The surface that this nanobody covered ran from its target's N-terminal loop across neighbouring helices and the loops beside them, mixing hydrophobic side chains with charged ones and exposed backbone. The target was a co-chaperone DjlA N-terminal domain-containing protein from Maribacter.

Target sequence: MEFNLAEKLAIVKMIYSMVYADGVVHKGEINEVSKLMNVIDFDSNHIQFAQNIEKQQSVAILQEMTQEKKIALTRILEDIAKADGFVHEKETELLNSLYTALEV

Starting nanobody: EVQLQASGGGLVQPGGSLRLSCAASGIVSSISNMSWYRQAPGKQREVVATITRGGIAIYQDSVEGRFTISRDMAKNTVYLQMNSLKPEDTAVYFCNAATRGDRTLNYWGQGTQVTVSS

Predicted structure:
């Protein structure tokens, strides 16, 4: 599974939105993001570049992905959300909204 | 296969403008997004701007407000309008096309030199 540039930027934007959803960055989430950097091959340049897109734009990019890529993304985001052993309400709301938009 | 033909580089004074073009041919229906990268001497290649099939344009901080990426879907061509050029914009500029699908393929054009000097 290899994401293209636009897809990587959209994924990074969504991860950033989820990590900061409750205004607190948890240690387990930092560890999972570090593992993710190897899995989808993103770095600090992608993080910086992704800040220049809006969340709705990121959703539009993700909607263009294949179904297999959409399913892979849901697994990635769930792993990050569960990194501290709990899924926070705001993270659940963000994930549910995204899954509805991706039809997954 | 996708082939990319880039053009439009050159020598320009600070504050000047250039327009880069990149025409795609071959199996162009597979292209998801097109991008411009640049590489200055002694530096790593970096993304400058990207534009999605749906027309979403994303820019590096250092060029936002000065550069405009656009795409003509009928001609399968991406453009980079570069205004208010600065010496730090001096680099070889490369166009890139990335495919849609479970495995992304990347196609690269030949570099075109942009030099901003008085």
């Amino acid at each position: 599974m290899e994401f293209n540039l636009a897809e990587k930027l959209a994924i990074v934007k969504m991860i950033y939105s989820m990590v900061y959803a409750d205004g607190v960055v948890h240690k387990g989430e930092i560890n999972e993001v570090s593992k993710l950097m190897n899995v989808i091959d993103f770095d600090s340049n992608h993080i910086q570049f992704a800040q220049n897109i809006e969340k709705q734009q990121s959703v539009a990019i993700l909607q263009e992905m294949t179904q297999e890529k959409k399913i892979a993304l849901t697994r990635i985001l769930e792993d990050i959300a569960k990194a501290d052993g709990f899924v926070h309400e705001k993270e659940t709301e963000l994930l549910n909204s995204l899954y509805t938009a991706l039809e997954v | 296969e996708v082939q990319l033909q880039a053009s439009g580089g050159g020598l320009v004074q600070p504050g000047g403008s250039l327009r880069l073009s990149c025409a795609a041919s071959g199996i162009v229906s597979s292209i998801s997004n097109m991008s411009w990268y640049r590489q200055a001497p002694g530096k790593q290649r970096e993304v400058v701007a990207t534009i999605t099939r749906g027309g979403i344009a994303i820019y590096q901080d250092s060029v936002e407000g000065r550069f405009t990426i656009s795409r003509d879907m009928a001609k399968n061509t991406v453009y980079l309008q570069m205004n208010s050029l600065k010496p730090e914009d001096t680099a070889v500029y490369f166009c890139n096309a990335a495919t849609r699908g479970d495995r992304t393929l990347n196609y690269w054009g030949q570099g075109t030199q942009v030099t901003v000097s008085s």

Every structure and every gain or loss in binding was computed, and none was checked by experiment. Residues were numbered sequentially along each chain, not by an antibody scheme. Each variant was built on the best design so far, called the parent.

The first variant was N33Y/A98S/T104S. In the parent, N33 of CDR1 lay against target A6, and A98 of CDR3 against target N4, while T104 hydrogen-bonded to the target's E2, N4 and K69. Predicted binding was far weaker in this variant than in the parent. No reliable model of the complex emerged, so contacts could not explain the loss.

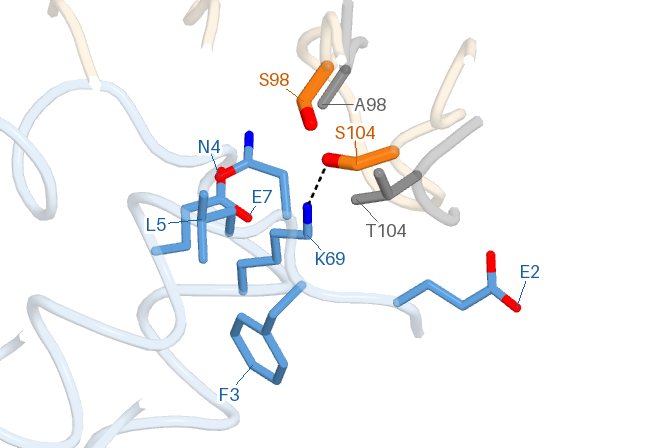
T104S and A98S near target E2, N4 and K69, with old side chains gray, new ones orange and target residues blue. Only one of the repeated predictions is pictured each time, with dashes for its possible hydrogen bonds; only those that persist from model to model count as bonds in the text.

S35G/I56V changed a serine that grazed target L5 and a CDR2 isoleucine resting on helical target residues Q57 and I61. With these mutations, predicted affinity fell. G35 made no lasting contact, and V56 kept Q57 but lost I61, suggesting that valine, one carbon smaller, covered the helix less well.

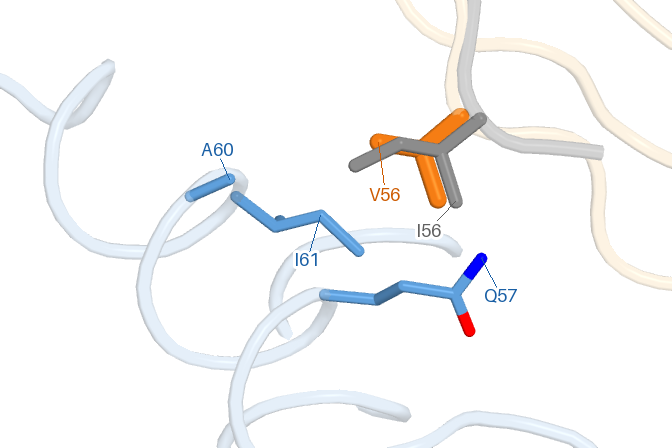
I56V beside target Q57, A60 and I61.

G101P/D102T altered CDR3, where the G101 backbone hydrogen-bonded to target K69. D102 paired backbones with target E2, bonded to T66 and lay against the like-charged E68. The change was likely neutral for binding, and the parent stayed. P101 only brushed K69 and T102 rested on target M1, but new contacts, including a hydrogen bond from binder T52 to target E64, may have offset the losses.

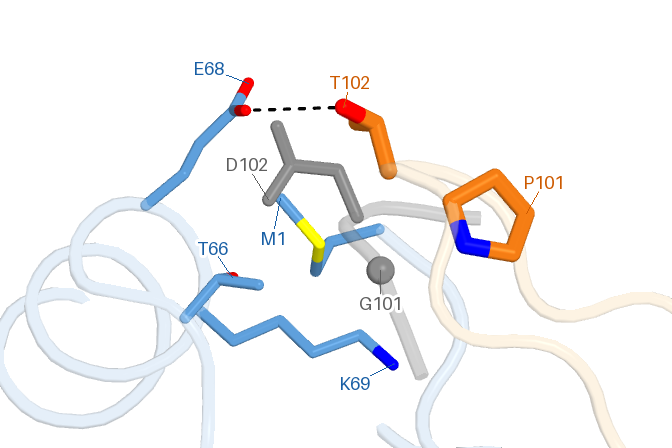
D102T and G101P with target M1, T66, E68 and K69.

G101E/T104V replaced the same K69-bonded glycine and the threonine that bonded to target E2, N4 and K69. Carrying this pair, the modelled complex appeared more stable, and the variant became the parent. E101 kept the backbone bond. V104 bonded only to E2 but nestled against target E2, F3 and N4. Valine is shaped like threonine with a methyl for the hydroxyl, so nonpolar packing may have suited this spot, although an acid near K69 could also have helped.

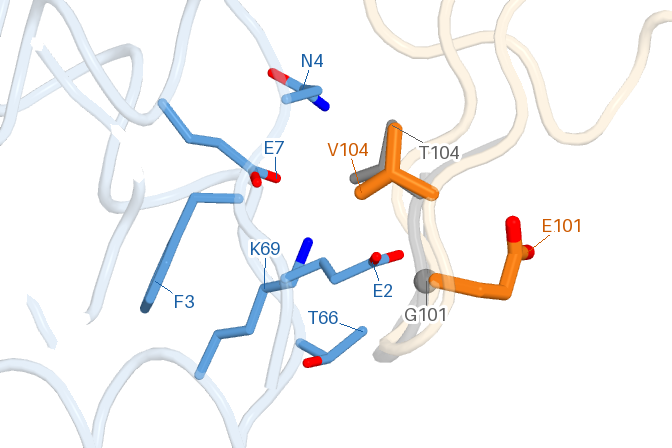
T104V and G101E with target E2, F3, N4 and K69.

N33F/V104S changed the asparagine against target A6 and the valine against target E2, F3 and N4. The predicted effect on binding was strongly unfavorable. The nanobody could not be placed with confidence. Crowding by the ring and lost valine packing were both plausible causes.

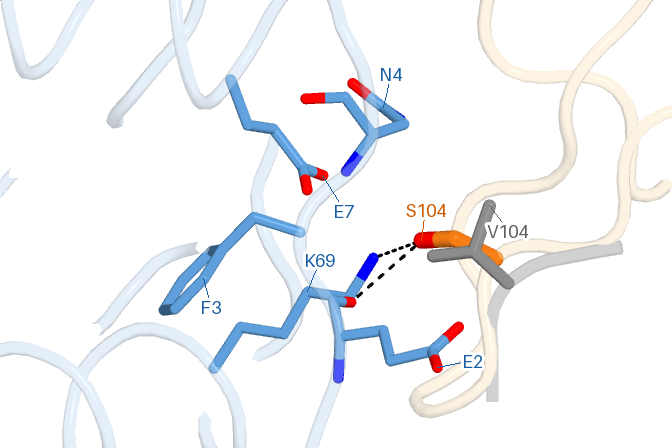
V104S beside target E2, F3 and N4.

N33S/R53A again replaced the residue on target A6, along with a CDR2 arginine that skimmed target E64. In this variant, computed binding was about as strong as in the parent, which was retained. S33 lightly touched target N4 and A6, and A53 still skimmed E64. Neither original side chain seemed essential.

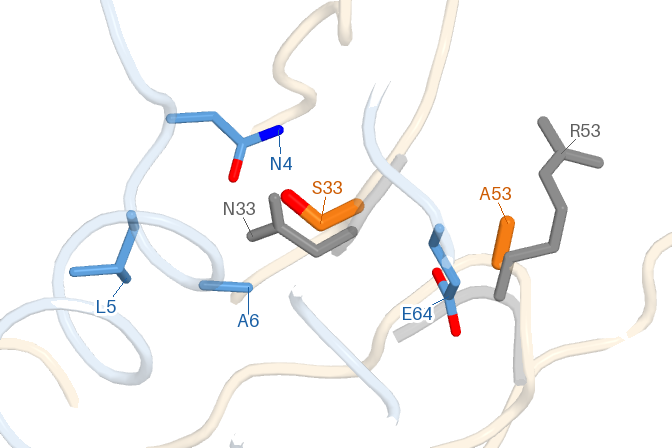
N33S and R53A with target N4, A6 and E64.

N33E/I58D put acids in place of the asparagine on target A6 and the CDR2 isoleucine on target F49 and I53. With both introduced, predicted affinity fell sharply. No dependable binding arrangement was found. Burying a carboxylate against hydrophobic residues is costly, which made D58 a suspect, though E33 may have contributed.

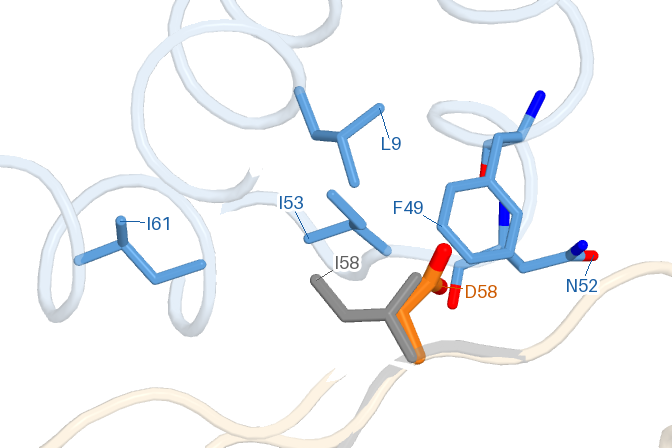
I58D, overlaid on the parent's pose, near target L9, F49 and I53.

I56S/V104P changed the isoleucine spanning target Q57, A60 and I61 and the valine whose backbone bonded to target E2. The pair was likely detrimental to binding. S56 hardly reached the helix, while P104 preserved the packing on E2, F3 and N4 but lost the hydrogen bond. Serine's small size and proline's lack of a backbone NH offered reasonable explanations.

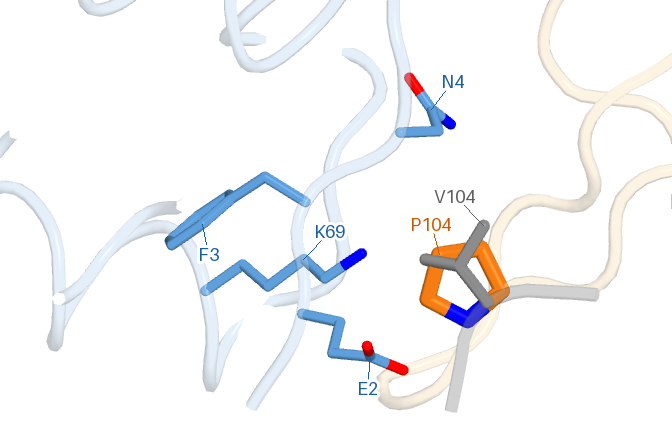
V104P beside target E2, F3 and N4.

D102I/R103I removed adjacent charges from CDR3. D102 had touched target M1 and paired backbones with E2, which R103 only grazed. The complex appeared more stable than the parent's in the prediction, and both mutations were carried forward. I102 kept the aspartate's contacts and also leaned on target E68, while I103 remained peripheral. Exchanging an acid for a hydrocarbon near E68 may have relieved repulsion and added packing, but neither mutation was tried alone.

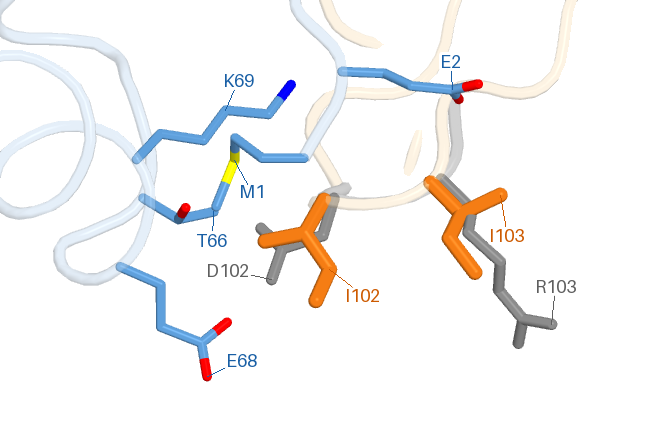
D102I and R103I with target M1, E2 and E68.

E101Y/V104Q altered the glutamate bonded through its backbone to target K69 and the valine on target E2, F3 and N4. The computed effect was highly unfavorable for binding. Both new residues kept those contacts, and only binder R100's packing against target T66 disappeared, so the contacts did not explain so large a drop.

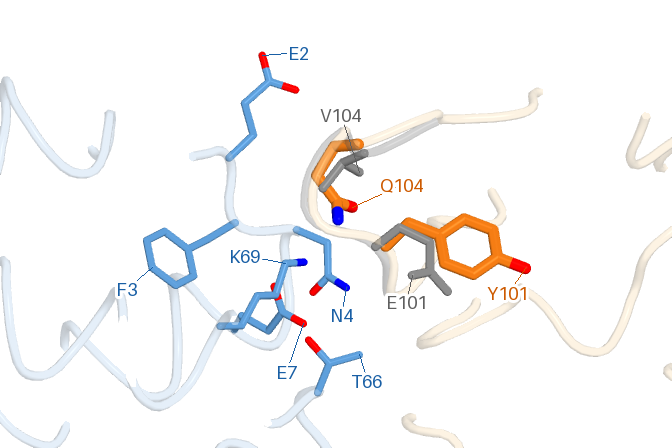
V104Q and E101Y with target E2, F3, N4 and K69.

I56V/E101G/I102G trimmed the residues that met, respectively, the target's Q57, A60 and I61, its K69, and its M1, E2 and E68. In this variant, predicted binding was much weaker than in the parent. V56 lost A60, G101 scarcely met K69, G102 had no stable contact, and binder V104 lost its bond to E2. Consecutive glycines may have left CDR3 too flexible to lie along the target.

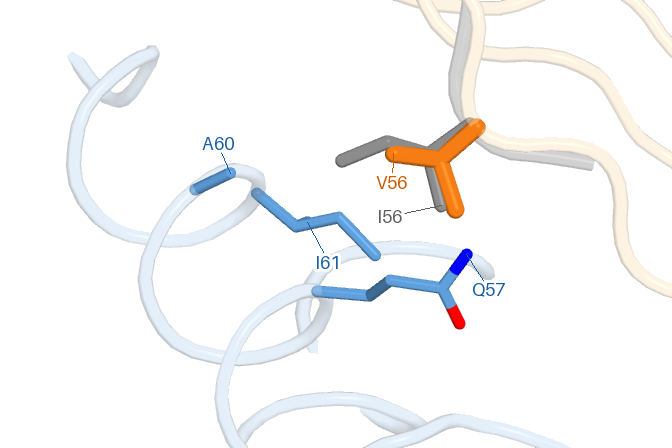
I56V with target Q57, A60 and I61.

E101D/L105V shortened the glutamate bonded to target K69 and a leucine with no persistent target contact. Predicted affinity held steady, and the parent was kept. D101 preserved both the backbone bond and the negative charge, and V105 stayed out of the interface, so exact side-chain length seemed unimportant here.

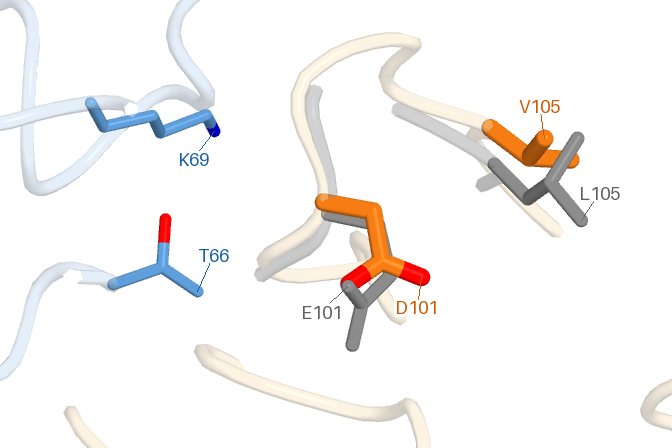
E101D and L105V with target T66 and K69.

I103L/V104P changed the isoleucine that brushed target E2 and the valine that bonded to it. Relative to the parent, this was likely very detrimental to binding. L103 settled against E2, but P104 lost both the hydrogen bond and the contact with target F3. Proline's missing NH was again a plausible cause.

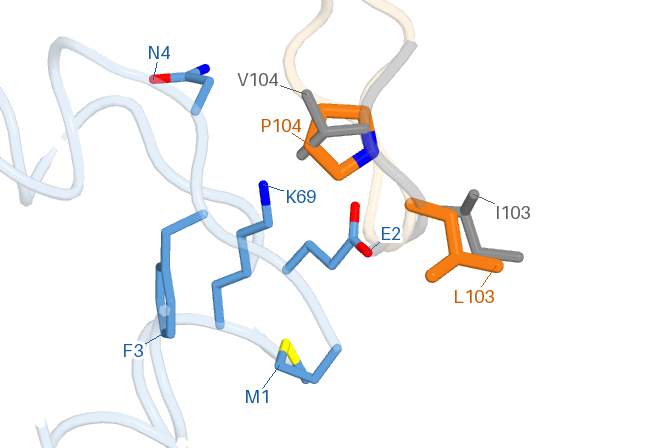
V104P and I103L with target E2, F3 and N4.

G54D/I58R added charges to CDR2, where the G54 backbone bonded to target E64 and I58 covered target F49 and I53. Carrying these mutations, the computed complex appeared far less stable. Its geometry was too uncertain to interpret, but aspartate could have repelled E64, and arginine, like aspartate earlier, probably suited the hydrophobic patch poorly.

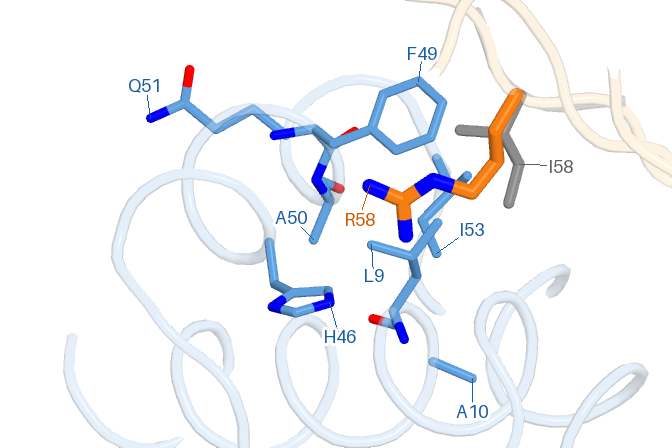
I58R, overlaid on the parent's pose, near target L9, F49 and I53.

S30R/S32G/G54K involved a serine with no regular target contact, another hydrogen-bonded to target N4, and the glycine bonded to target E64. The predicted effect was favorable for binding, and this variant became the parent. R30 made no lasting contact, and G32 merely grazed N4. K54 kept the backbone bond and now lay against E64, which also gained a bond to the binder's R53 backbone. A positive side chain beside this glutamate was a likely benefit, though it could not be separated from the CDR1 mutations.

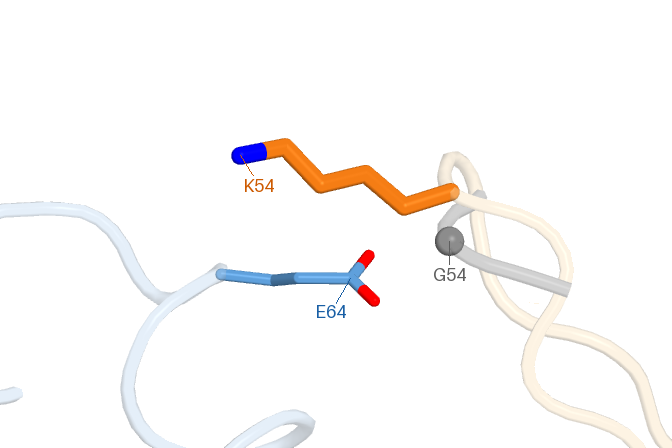
G54K beside target E64.

R53L/V104A replaced that arginine bonded to target E64 and the valine on target E2, F3 and N4. With these introduced, modelled affinity dropped steeply. The backbone bonds survived at both positions, but A104 lay against only N4, suggesting that alanine was too small to cover the target's loop.

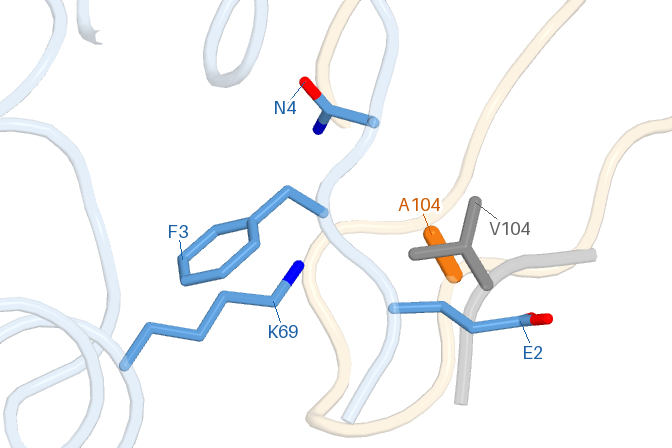
V104A beside target E2, F3 and N4.

I56V/E101G changed the isoleucine on target Q57, A60 and I61 and the glutamate bonded to target K69. The pair was expected to be severely detrimental to binding. No trustworthy structure was available to show why, but since binder I102 was intact, these mutations evidently did harm even without I102G.

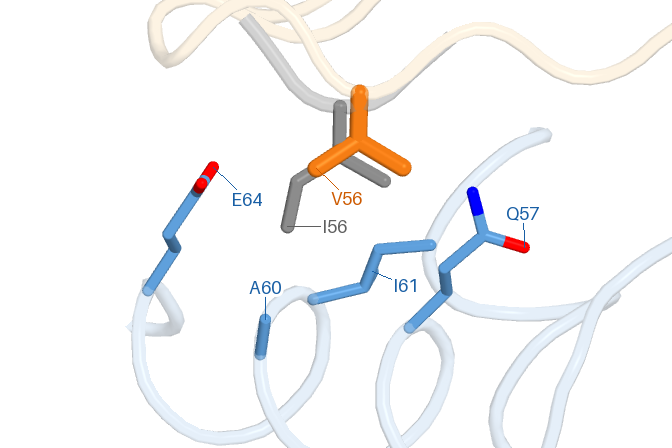
I56V near target Q57, A60, I61 and E64.

R53H/V104A revisited the arginine bonded to target E64 and the valine on target E2, F3 and N4. The modelled complex appeared less stable than the parent's. H53 kept its backbone bond, and A104 bonded to E2 and touched F3 and N4, but no longer packed against E2. Reduced coverage by alanine was again a possible cause, as was losing arginine's charge, although R53A had been tolerated in an earlier pairing.

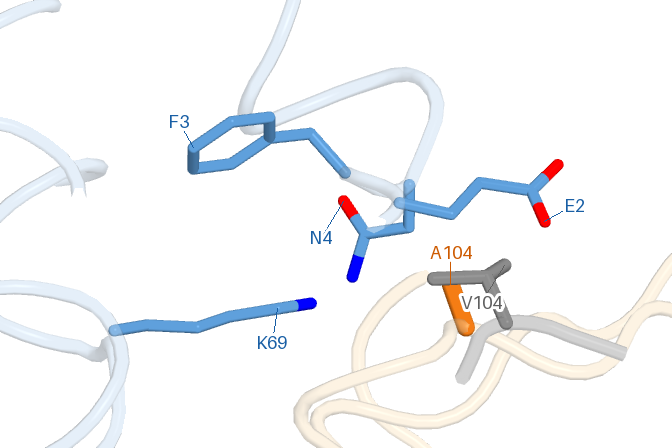
V104A with target E2, F3, N4 and K69.

The best design overall was the starting nanobody with S30R/S32G/G54K/G101E/D102I/R103I/T104V, and it was predicted to bind far better than the start.

Final sequence: EVQLQASGGGLVQPGGSLRLSCAASGIVSRIGNMSWYRQAPGKQREVVATITRKGIAIYQDSVEGRFTISRDMAKNTVYLQMNSLKPEDTAVYFCNAATREIIVLNYWGQGTQVTVSS

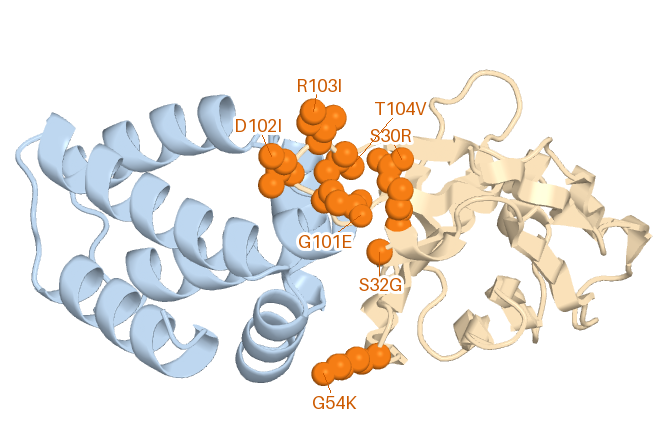
The final complex, with the target pale blue, the binder pale orange and side chains that differ from the start as orange spheres.

The predictions favored a binder whose CDR3 lay along the target's N-terminal loop, with backbone hydrogen bonds from binder positions 99 to 102 and 104 to target E2, N4 and K69. They favored valine at 104, which offered both a branched nonpolar side chain and a free backbone NH, along with isoleucine at 102 near target M1 and either acid at 101. In CDR2, they favored isoleucine at 56 against target Q57, A60 and I61, and at 58 against F49 and I53. Binder positions 52 to 54 gathered around target E64, with lysine at 54 in the best design, while binder Y59 and D61, never varied, bonded to target N52.

Because mutations always came in groups, the choices to avoid were inferred from patterns. The predictions disfavored variants with a charge at binder position 58, a smaller residue at 56, a larger one at 33, or glycine put back at 101, and every variant that exchanged V104 for serine, alanine, proline or glutamine.